The starting design is a 76-residue minibinder, modelled with its strands and loops lying against the strands of an AP2/ERF domain-containing protein from Solanum commersonii. All structures and binding outcomes here are computed predictions, and none comes from an assay.

Target: MVSSKEKKDTKLLQENVKKYRGVRQRKWGRWVAEIRDVRMNKRRWLGSFNTALEAALAYDKAAIEIKGANAVTNIIEPPPKESHPIHQ

Starting design: GPPEAEYREFPTAKAAIAFLDSLSLEELRSVYADKDEESNGFSIWTGVPEEDLNDGLSPAERRRAYKEAIREYAAQ

Backbone model:
Amino acid sequence: MVSSKEKKDTKLLQENVKKYRGVRQRKWGRWVAEIRDVRMNKRRWLGSFNTALEAALAYDKAAIEIKGANAVTNIIEPPPKESHPIHQ
Amino acid sequence: GPPEAEYREFPTAKAAIAFLDSLSLEELRSVYADKDEESNGFSIWTGVPEEDLNDGLSPAERRRAYKEAIREYAAQ
């Protein structure tokens, strides 16, 4: 009877922690997301999430709702801008 | 819709700590504090849903943990 243990070479071995815009990790493992809405001069609490990826997606959706094609996102590609803005 | 959390930003650790010390234990049930990486300020949210903070800390422990984190960040 042999127990294999590859335990874990967790995040401690992976120093390149992915940083996501608007996302912070709490000491106790959960992730929170927030976004700055400069148009309303406010910040908006987006929630708490079990993973960094979920928090990043929540940020991206909010960023796109606020800025549309001008959104700077973590993962989700924002919608395209108009090719030639000629509406004058 | 439900009331939204409110955001405050403090330019110094001292100001952020003083604000945390001014809160009642009841107010601390819904407070989140962190460092805003996009500025040199310290961010404190009030009125966040308690389930978003479900960290297992009492309000007094939460205040202490936030103050300690702010001091550690300021010492860098």

The binder's Ala5, Tyr32, Trp45, Val48 and Asp52 gather around the target's Trp45 (both chains have a tryptophan at that number). Nearby, binder Tyr7 rests against target Arg43, and binder Asp34 and Asp36 form salt bridges with target Arg24. Each variant is built on the best design so far and compared with it.

Problem. If the starting design acquires Y7R, P49A and L53M, which way does predicted binding move?

Solution. Downward, most likely, and the variant cannot be placed reliably. Binder Tyr7, on the first strand, lies against target Arg43, so an arginine there may be repelled. The loop residues Pro49 and Leu53 only graze the target, but their substitutions could share the blame.

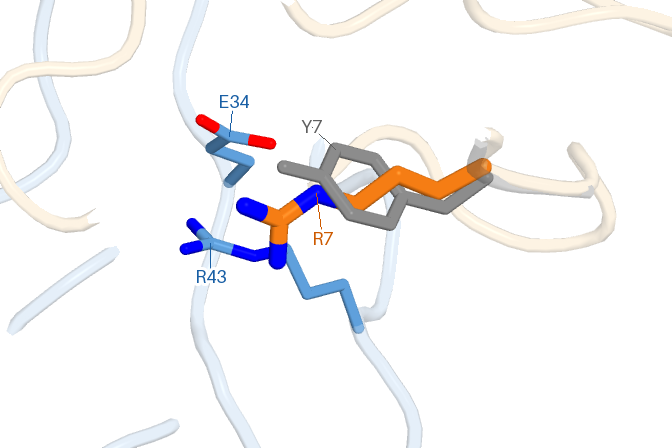
Y7R beside target Glu34 and Arg43, with the old side chain gray, the new one orange and target residues blue. Each close-up shows one of several predicted models, with close polar atoms joined by dashes; a bond that most other predictions lack is treated as absent in the text.

Problem. Predict the effect of D52G on complex formation.

Solution. Complex formation is predicted to be strongly disfavoured. From its loop, binder Asp52 hydrogen-bonds to target Trp45, lies against Gly47 and Ser48, and makes backbone hydrogen bonds to Arg26 and Ser48. With glycine, no dependable arrangement emerges. This lone substitution suggests that the aspartate anchors the loop.

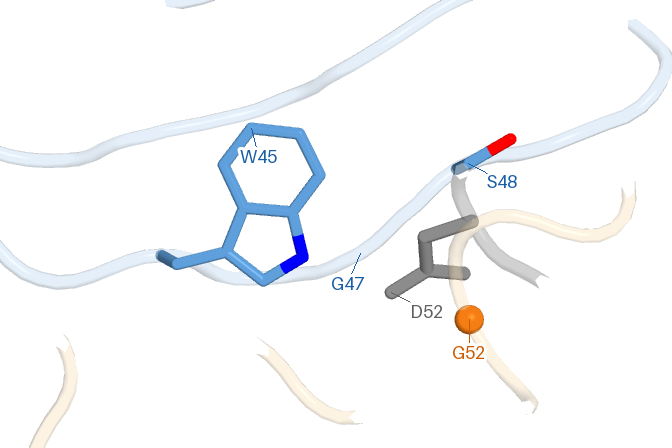
D52G with target Trp45, Gly47 and Ser48.

Problem. Is predicted binding diminished in the E37Q, E50I variant?

Solution. No, it is predicted to be enhanced, and this becomes the best design so far. Neither loop glutamate has a steady target contact, nor does the new Ile50, but Gln37 settles against target Arg24. The binder shifts: its Asp36 loses the bridge to Arg24, while its Glu9 pairs with target Arg43 and its Glu38 with Arg36 and Arg43. Those new pairs may explain the gain, which neither substitution can claim alone.

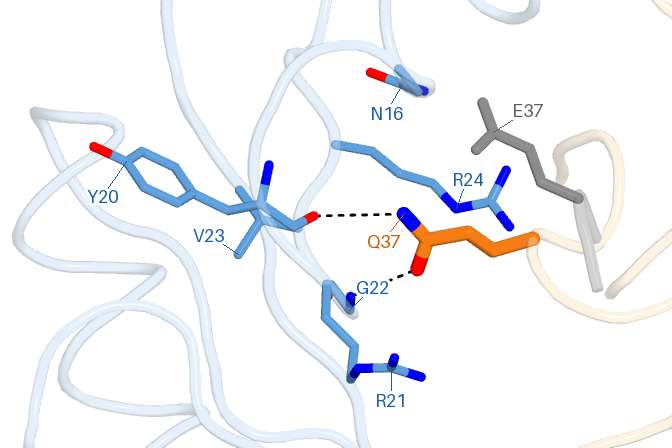
E37Q with target residues including Val23 and Arg24.

Problem. Do E9W, D34L and D52L together favour or disfavour predicted binding?

Solution. They heavily disfavour it in the prediction, leaving the binder's position uncertain. On the binder's strands, Glu9 pairs with target Arg43 and Asp34 with Arg24, while Asp52 hydrogen-bonds to target Trp45 and Ser48. Hydrophobic side chains cannot reproduce that polar chemistry, though the losses cannot be weighed separately.

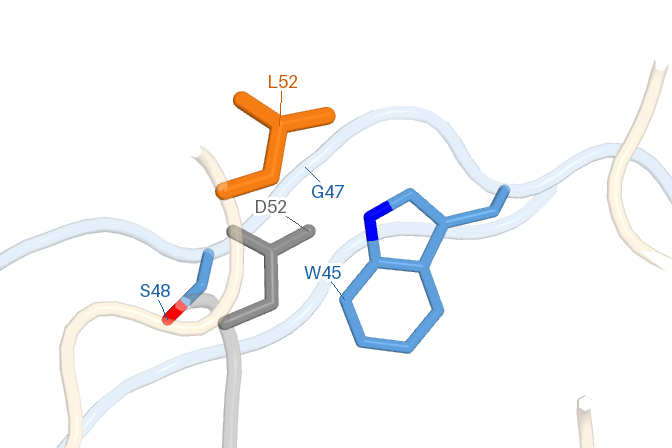
D52L with target Trp45, Gly47 and Ser48.

Problem. Do Y7Q and V48M leave predicted binding intact?

Solution. No, they are predicted to impair it severely, and no trustworthy complex results. Binder Tyr7 now offers target Arg43 both a ring and a hydrogen bond, and glutamine lacks the ring. Methionine is longer and more flexible than the loop's Val48, which sits against target Trp45. Either change could be responsible.

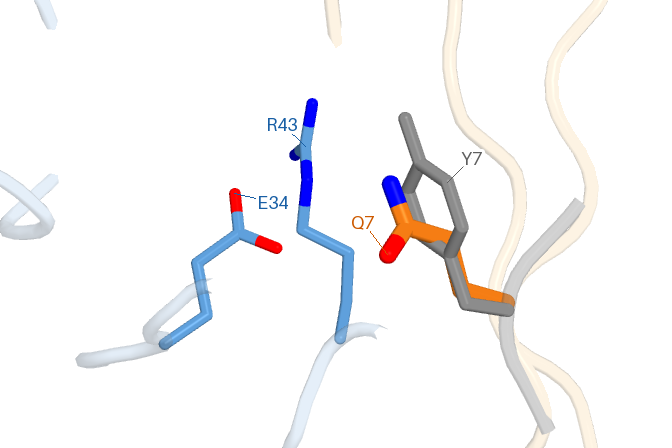
Y7Q with target Glu34 and Arg43.

Problem. Pick the word for the E4A, D52T variant's predicted binding: stronger or weaker?

Solution. Weaker, by a wide predicted margin, with no settled placement. Binder Glu4 is a loop residue without a steady contact, so suspicion falls on position 52. Threonine can hydrogen-bond, but it is branched and uncharged, and may not fit against target Trp45 and Ser48 as aspartate does.

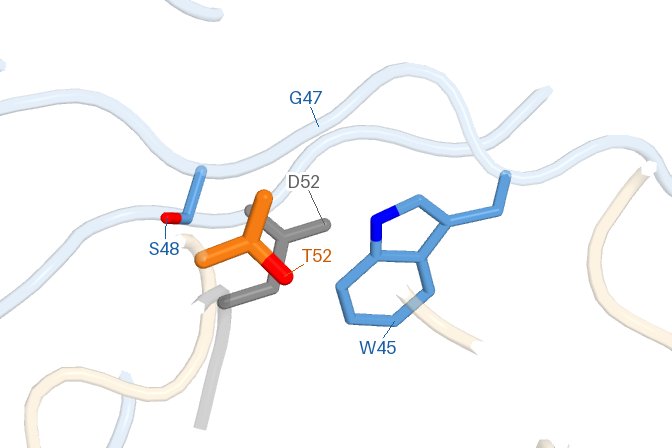
D52T with target Trp45, Gly47 and Ser48.

Problem. If the best design so far acquires D34S and V48L, where does predicted binding go?

Solution. Probably nowhere, so the pair is not kept. Binder Ser34 still touches target Arg24 without the salt bridge, and Leu48 takes over valine's contact with target Trp45. Binder Leu53 gains contact with target Arg26, while Ala5 loses its contact and Asp52 its backbone bond to target Ser48. The bridge from position 34 appears dispensable in this setting.

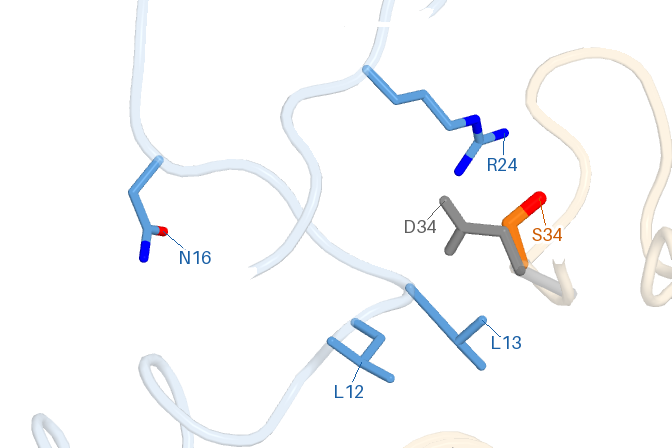
D34S with target Leu12, Leu13, Asn16 and Arg24.

Problem. Predict how V48L, Y66I and E72L affect complex formation.

Solution. Complex formation is predicted to be disfavoured. Binder Leu48 again meets target Trp45. On the third helix, Ile66 loses tyrosine's faint contact with target Arg26, and position 72 has no steady partner before or after. Binder Tyr7 and Glu9 also lose their polar links to target Arg43. Since V48L was tolerated alongside D34S, the helix substitutions may matter more, perhaps indirectly.

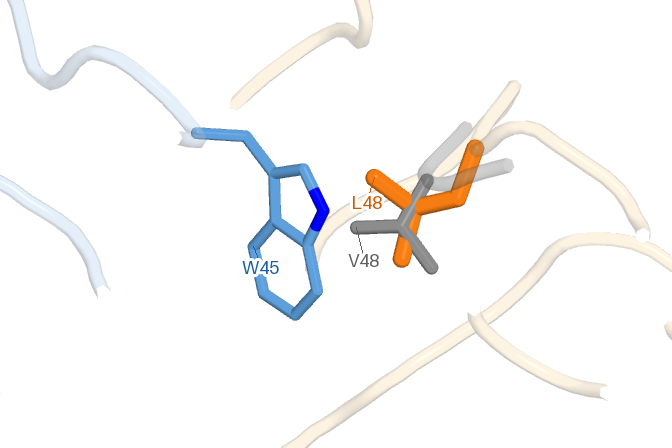
V48L with target Trp45.

Problem. Is predicted binding diminished in the E4K, D52Y variant?

Solution. Yes, it is predicted to fall sharply, and the binder finds no reliable seat. Its Glu4 has no steady partner, although lysine adds positive charge facing a basic target. More probably, a bulky tyrosine cannot replace binder Asp52 and its hydrogen bonds to target Trp45 and Ser48.

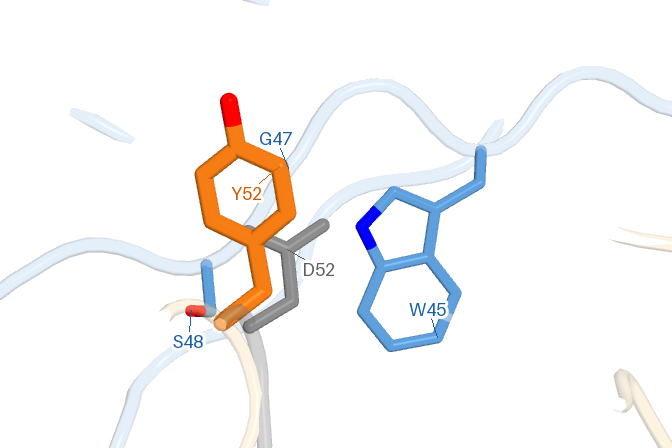
D52Y with target Trp45, Gly47 and Ser48.

Problem. Does Q37V favour or disfavour predicted binding?

Solution. It is predicted to do neither, and Gln37 stays. Valine lies against target Arg24 as glutamine does, so this loop contact seems not to need an amide. Binder Trp45 loses a hydrogen bond to target Glu34, but binder Asp36 is no longer close to that like charge, and the effects may cancel.

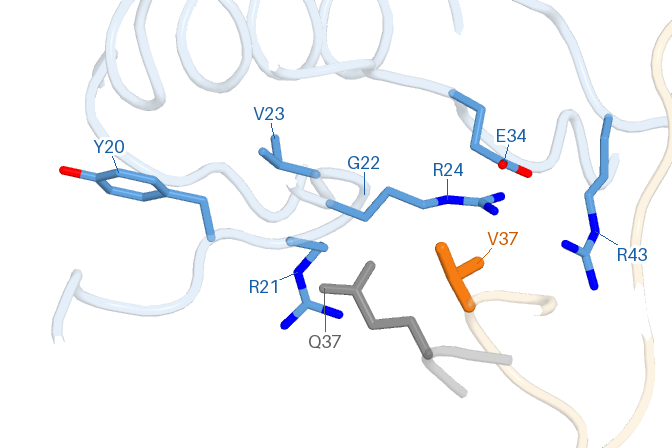
Q37V with target residues including Arg24, Glu34 and Arg43.

Problem. Does D36W leave predicted binding intact?

Solution. No, the prediction is that it impairs binding. Binder Asp36, in a loop, bridges to target Arg43 despite sitting near Glu34. Tryptophan instead touches target Arg24 and Val32 and hydrogen-bonds to Glu34. However, the binder shifts, its Tyr7 and Glu9 lose their polar links to target Arg43, and its Gln37 leaves Arg24. The added surface apparently cannot repay that disruption.

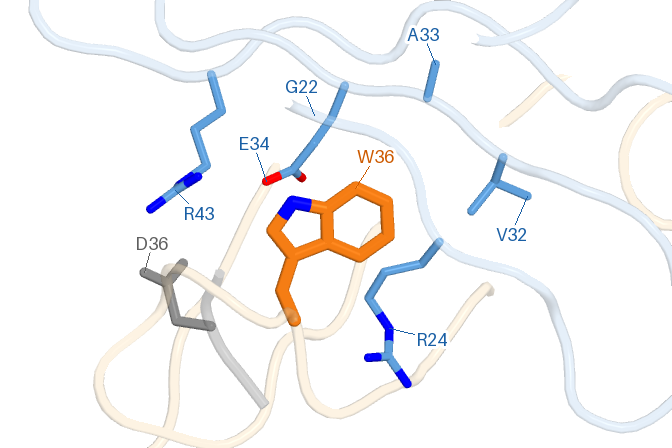
D36W with target residues including Arg24, Val32, Glu34 and Arg43.

Problem. Choose the word for the Y32E variant's predicted binding: stronger or weaker?

Solution. Stronger, by a large predicted margin, making this the best design so far. Binder Tyr32, on the second strand, lies against target Arg26, Val32 and Trp45. Glutamate keeps the Arg26 and Trp45 contacts and adds salt bridges to Arg24 and Arg26, so matching their charge probably drives the gain. Binder Asp55, Leu57 and Ala65 also reach target Trp28, though Glu9 loses its bridge to Arg43.

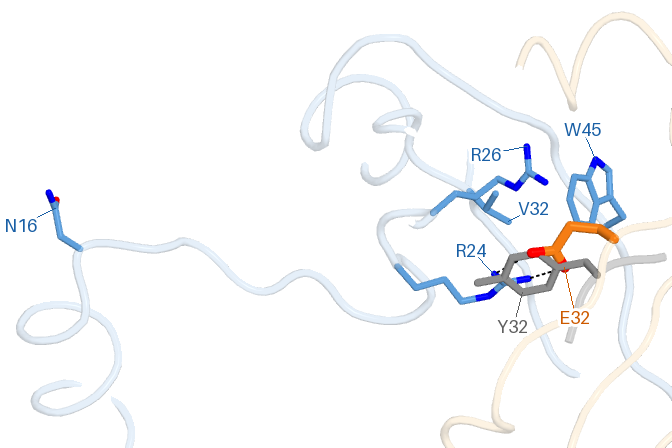
Y32E with target residues including Arg24, Arg26 and Trp45.

Problem. Suppose the best design so far acquires A65R and A69M. Which way does predicted binding move?

Solution. It most likely stays flat, and the pair is set aside. On the binder's third helix, Arg65 touches target Trp28 as alanine does, and Met69 newly joins it. Binder Glu72 gains a salt bridge to target Lys27, while Asp55 leaves Trp28. Extra contact here brings no evident benefit.

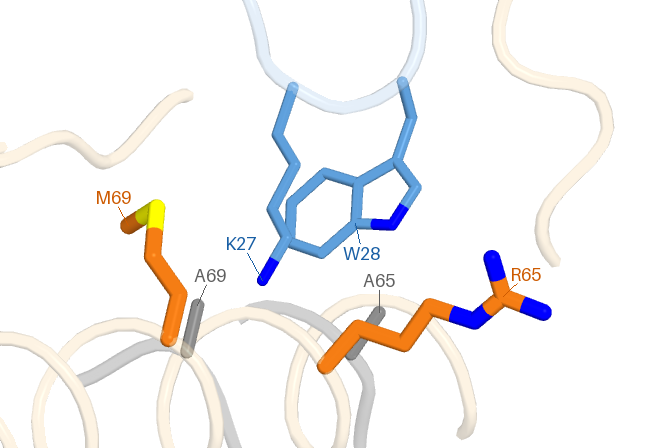
A65R and A69M with target Lys27 and Trp28.

Problem. Predict what Y7W and Y66V do to complex formation.

Solution. Complex formation is predicted to be greatly disfavoured. Binder Trp7 still lies against target Arg43 but lacks tyrosine's hydrogen bond, and binder Glu38 loses its bridge to that arginine. Binder Tyr66 by now hydrogen-bonds to target Arg26 and touches Trp28, whereas valine does neither. Either tyrosine, or both, may be needed for its combination of ring and hydroxyl.

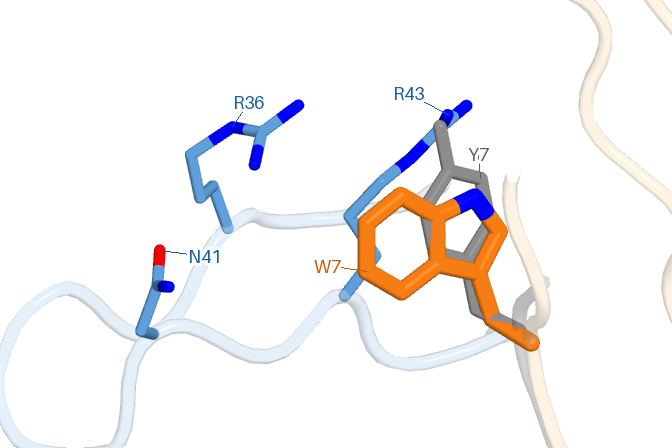
Y7W with target Arg36, Asn41 and Arg43.

Problem. Is predicted binding diminished in the W45F, L53G variant?

Solution. Yes, the predicted loss is large. On the binder's third strand, Phe45 meets the same target residues as tryptophan (Glu34, Arg43, Arg44 and Trp45), and position 53 still only brushes target Arg26. These contacts explain little. Yet binder Glu32 loses its bridge to target Arg24, so perhaps the smaller ring or a looser loop unsettles the interface.

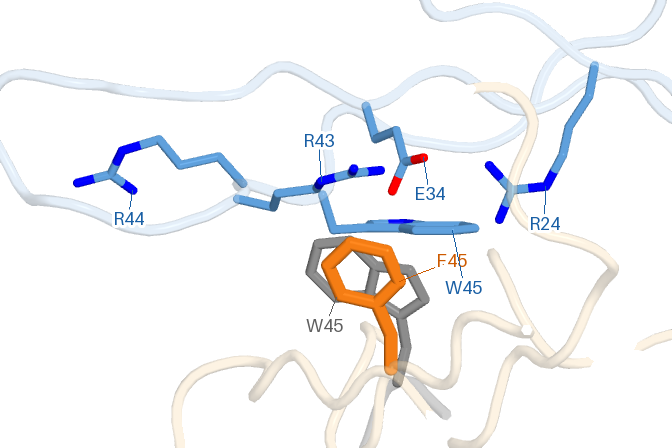
Binder W45F with target Arg24, Glu34, Arg43, Arg44 and Trp45.

Problem. Comment on whether S43V, L57Y and A65R favour or disfavour predicted binding.

Solution. They are predicted to favour it, and all are carried forward. Binder Tyr57, in a loop, and Arg65 keep their positions' contacts with target Trp28, offering broader faces to its ring. Val43, which suits a strand, just reaches target Arg43, where serine has no steady contact. Binder Glu9 gains a bridge to target Arg36, and Tyr7 now hydrogen-bonds to the backbone of Arg43. No single substitution can be credited.

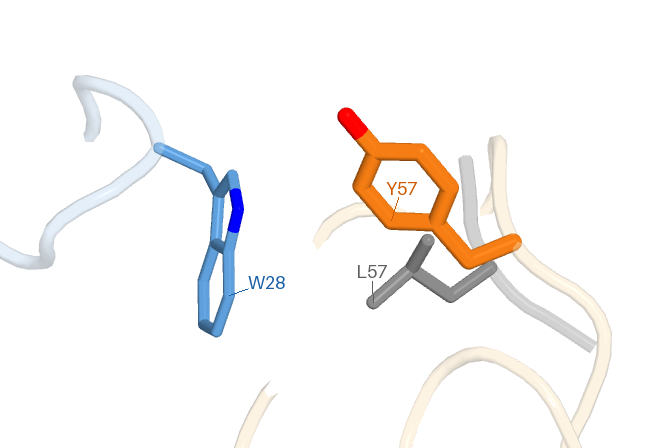
L57Y with target Trp28.

Problem. Do E32P and N54A leave predicted binding intact?

Solution. No, they are predicted to damage it badly. Proline removes binder Glu32's salt bridges to target Arg24 and Arg26, only skims Arg26 and Trp45, and may distort the strand. Loop position 54 goes from no steady contact to brushing target Arg30, so E32P is the likelier cause.

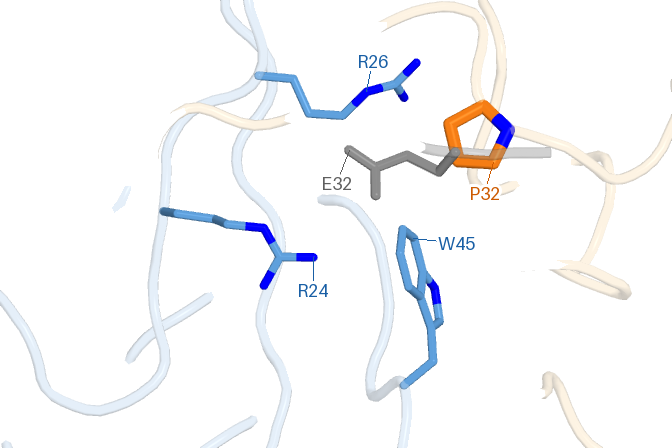
E32P with target Arg24, Arg26 and Trp45.

Problem. Which word fits the D34F, R65D variant's predicted binding: stronger or weaker?

Solution. Much weaker, according to the prediction. Binder Phe34 touches target Arg24 and Glu34 but forms no salt bridge, Asp65 remains against target Trp28, and binder Glu9 loses its bridge to target Arg36. Serine at 34 was tolerated earlier, so the ring's bulk or the charge reversal at 65 may matter more than the missing aspartate.

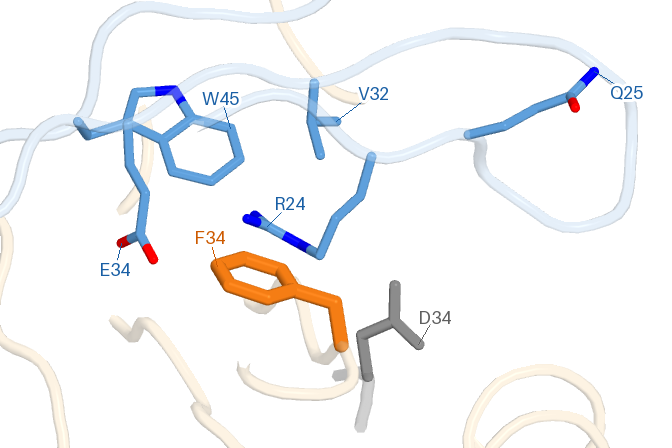
D34F with target residues including Arg24 and Glu34.

Problem. If the best design so far acquires E32F, V43Y and D52H, where does predicted binding go?

Solution. Steeply downward, most likely, with no credible placement. Phenylalanine cannot make binder Glu32's bridges to target Arg24 and Arg26, and histidine replaces the Asp52 that holds target Trp45 and Ser48. Either loss might suffice, so the effect of tyrosine at the marginal position 43 is unknown.

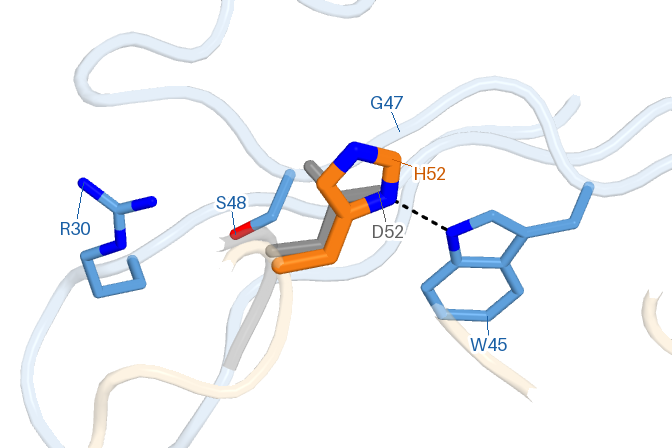
D52H with target Arg30, Trp45, Gly47 and Ser48.

The best design overall carries Y32E, E37Q, S43V, E50I, L57Y and A65R. Its interface is modelled with confidence, and it is predicted to bind far better than the starting design.

Final design: GPPEAEYREFPTAKAAIAFLDSLSLEELRSVEADKDQESNGFVIWTGVPIEDLNDGYSPAERRRRYKEAIREYAAQ

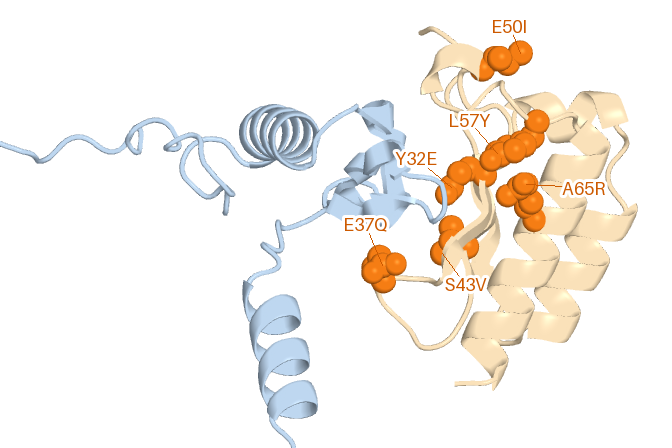
The final complex, with the target pale blue, the binder pale orange and side chains that differ from the start as orange spheres.

The predictions favour a binder that meets this target's arginines with well-placed acids. The clearest case is binder Glu32, between target Arg24 and Arg26, while binder Glu9, Asp36 and Glu38 serve the patch formed by target Arg36 and Arg43. They also favour keeping binder Asp52 against target Trp45 and Ser48, since every variant replacing it fares far worse.

Aromatic side chains appear to complete the interface, though the evidence comes from combined substitutions: binder Trp45 across the target's strands, Tyr7 at target Arg43, and Tyr66 at target Arg26 and Trp28, with Tyr57 and Arg65 also against Trp28. There is some latitude for valine at binder position 37, and for serine at 34 together with leucine at 48. The predictions argue against proline at 32, large hydrophobic groups in place of the acids at 34 and 36, and additional contact bought at the expense of existing salt bridges and hydrogen bonds.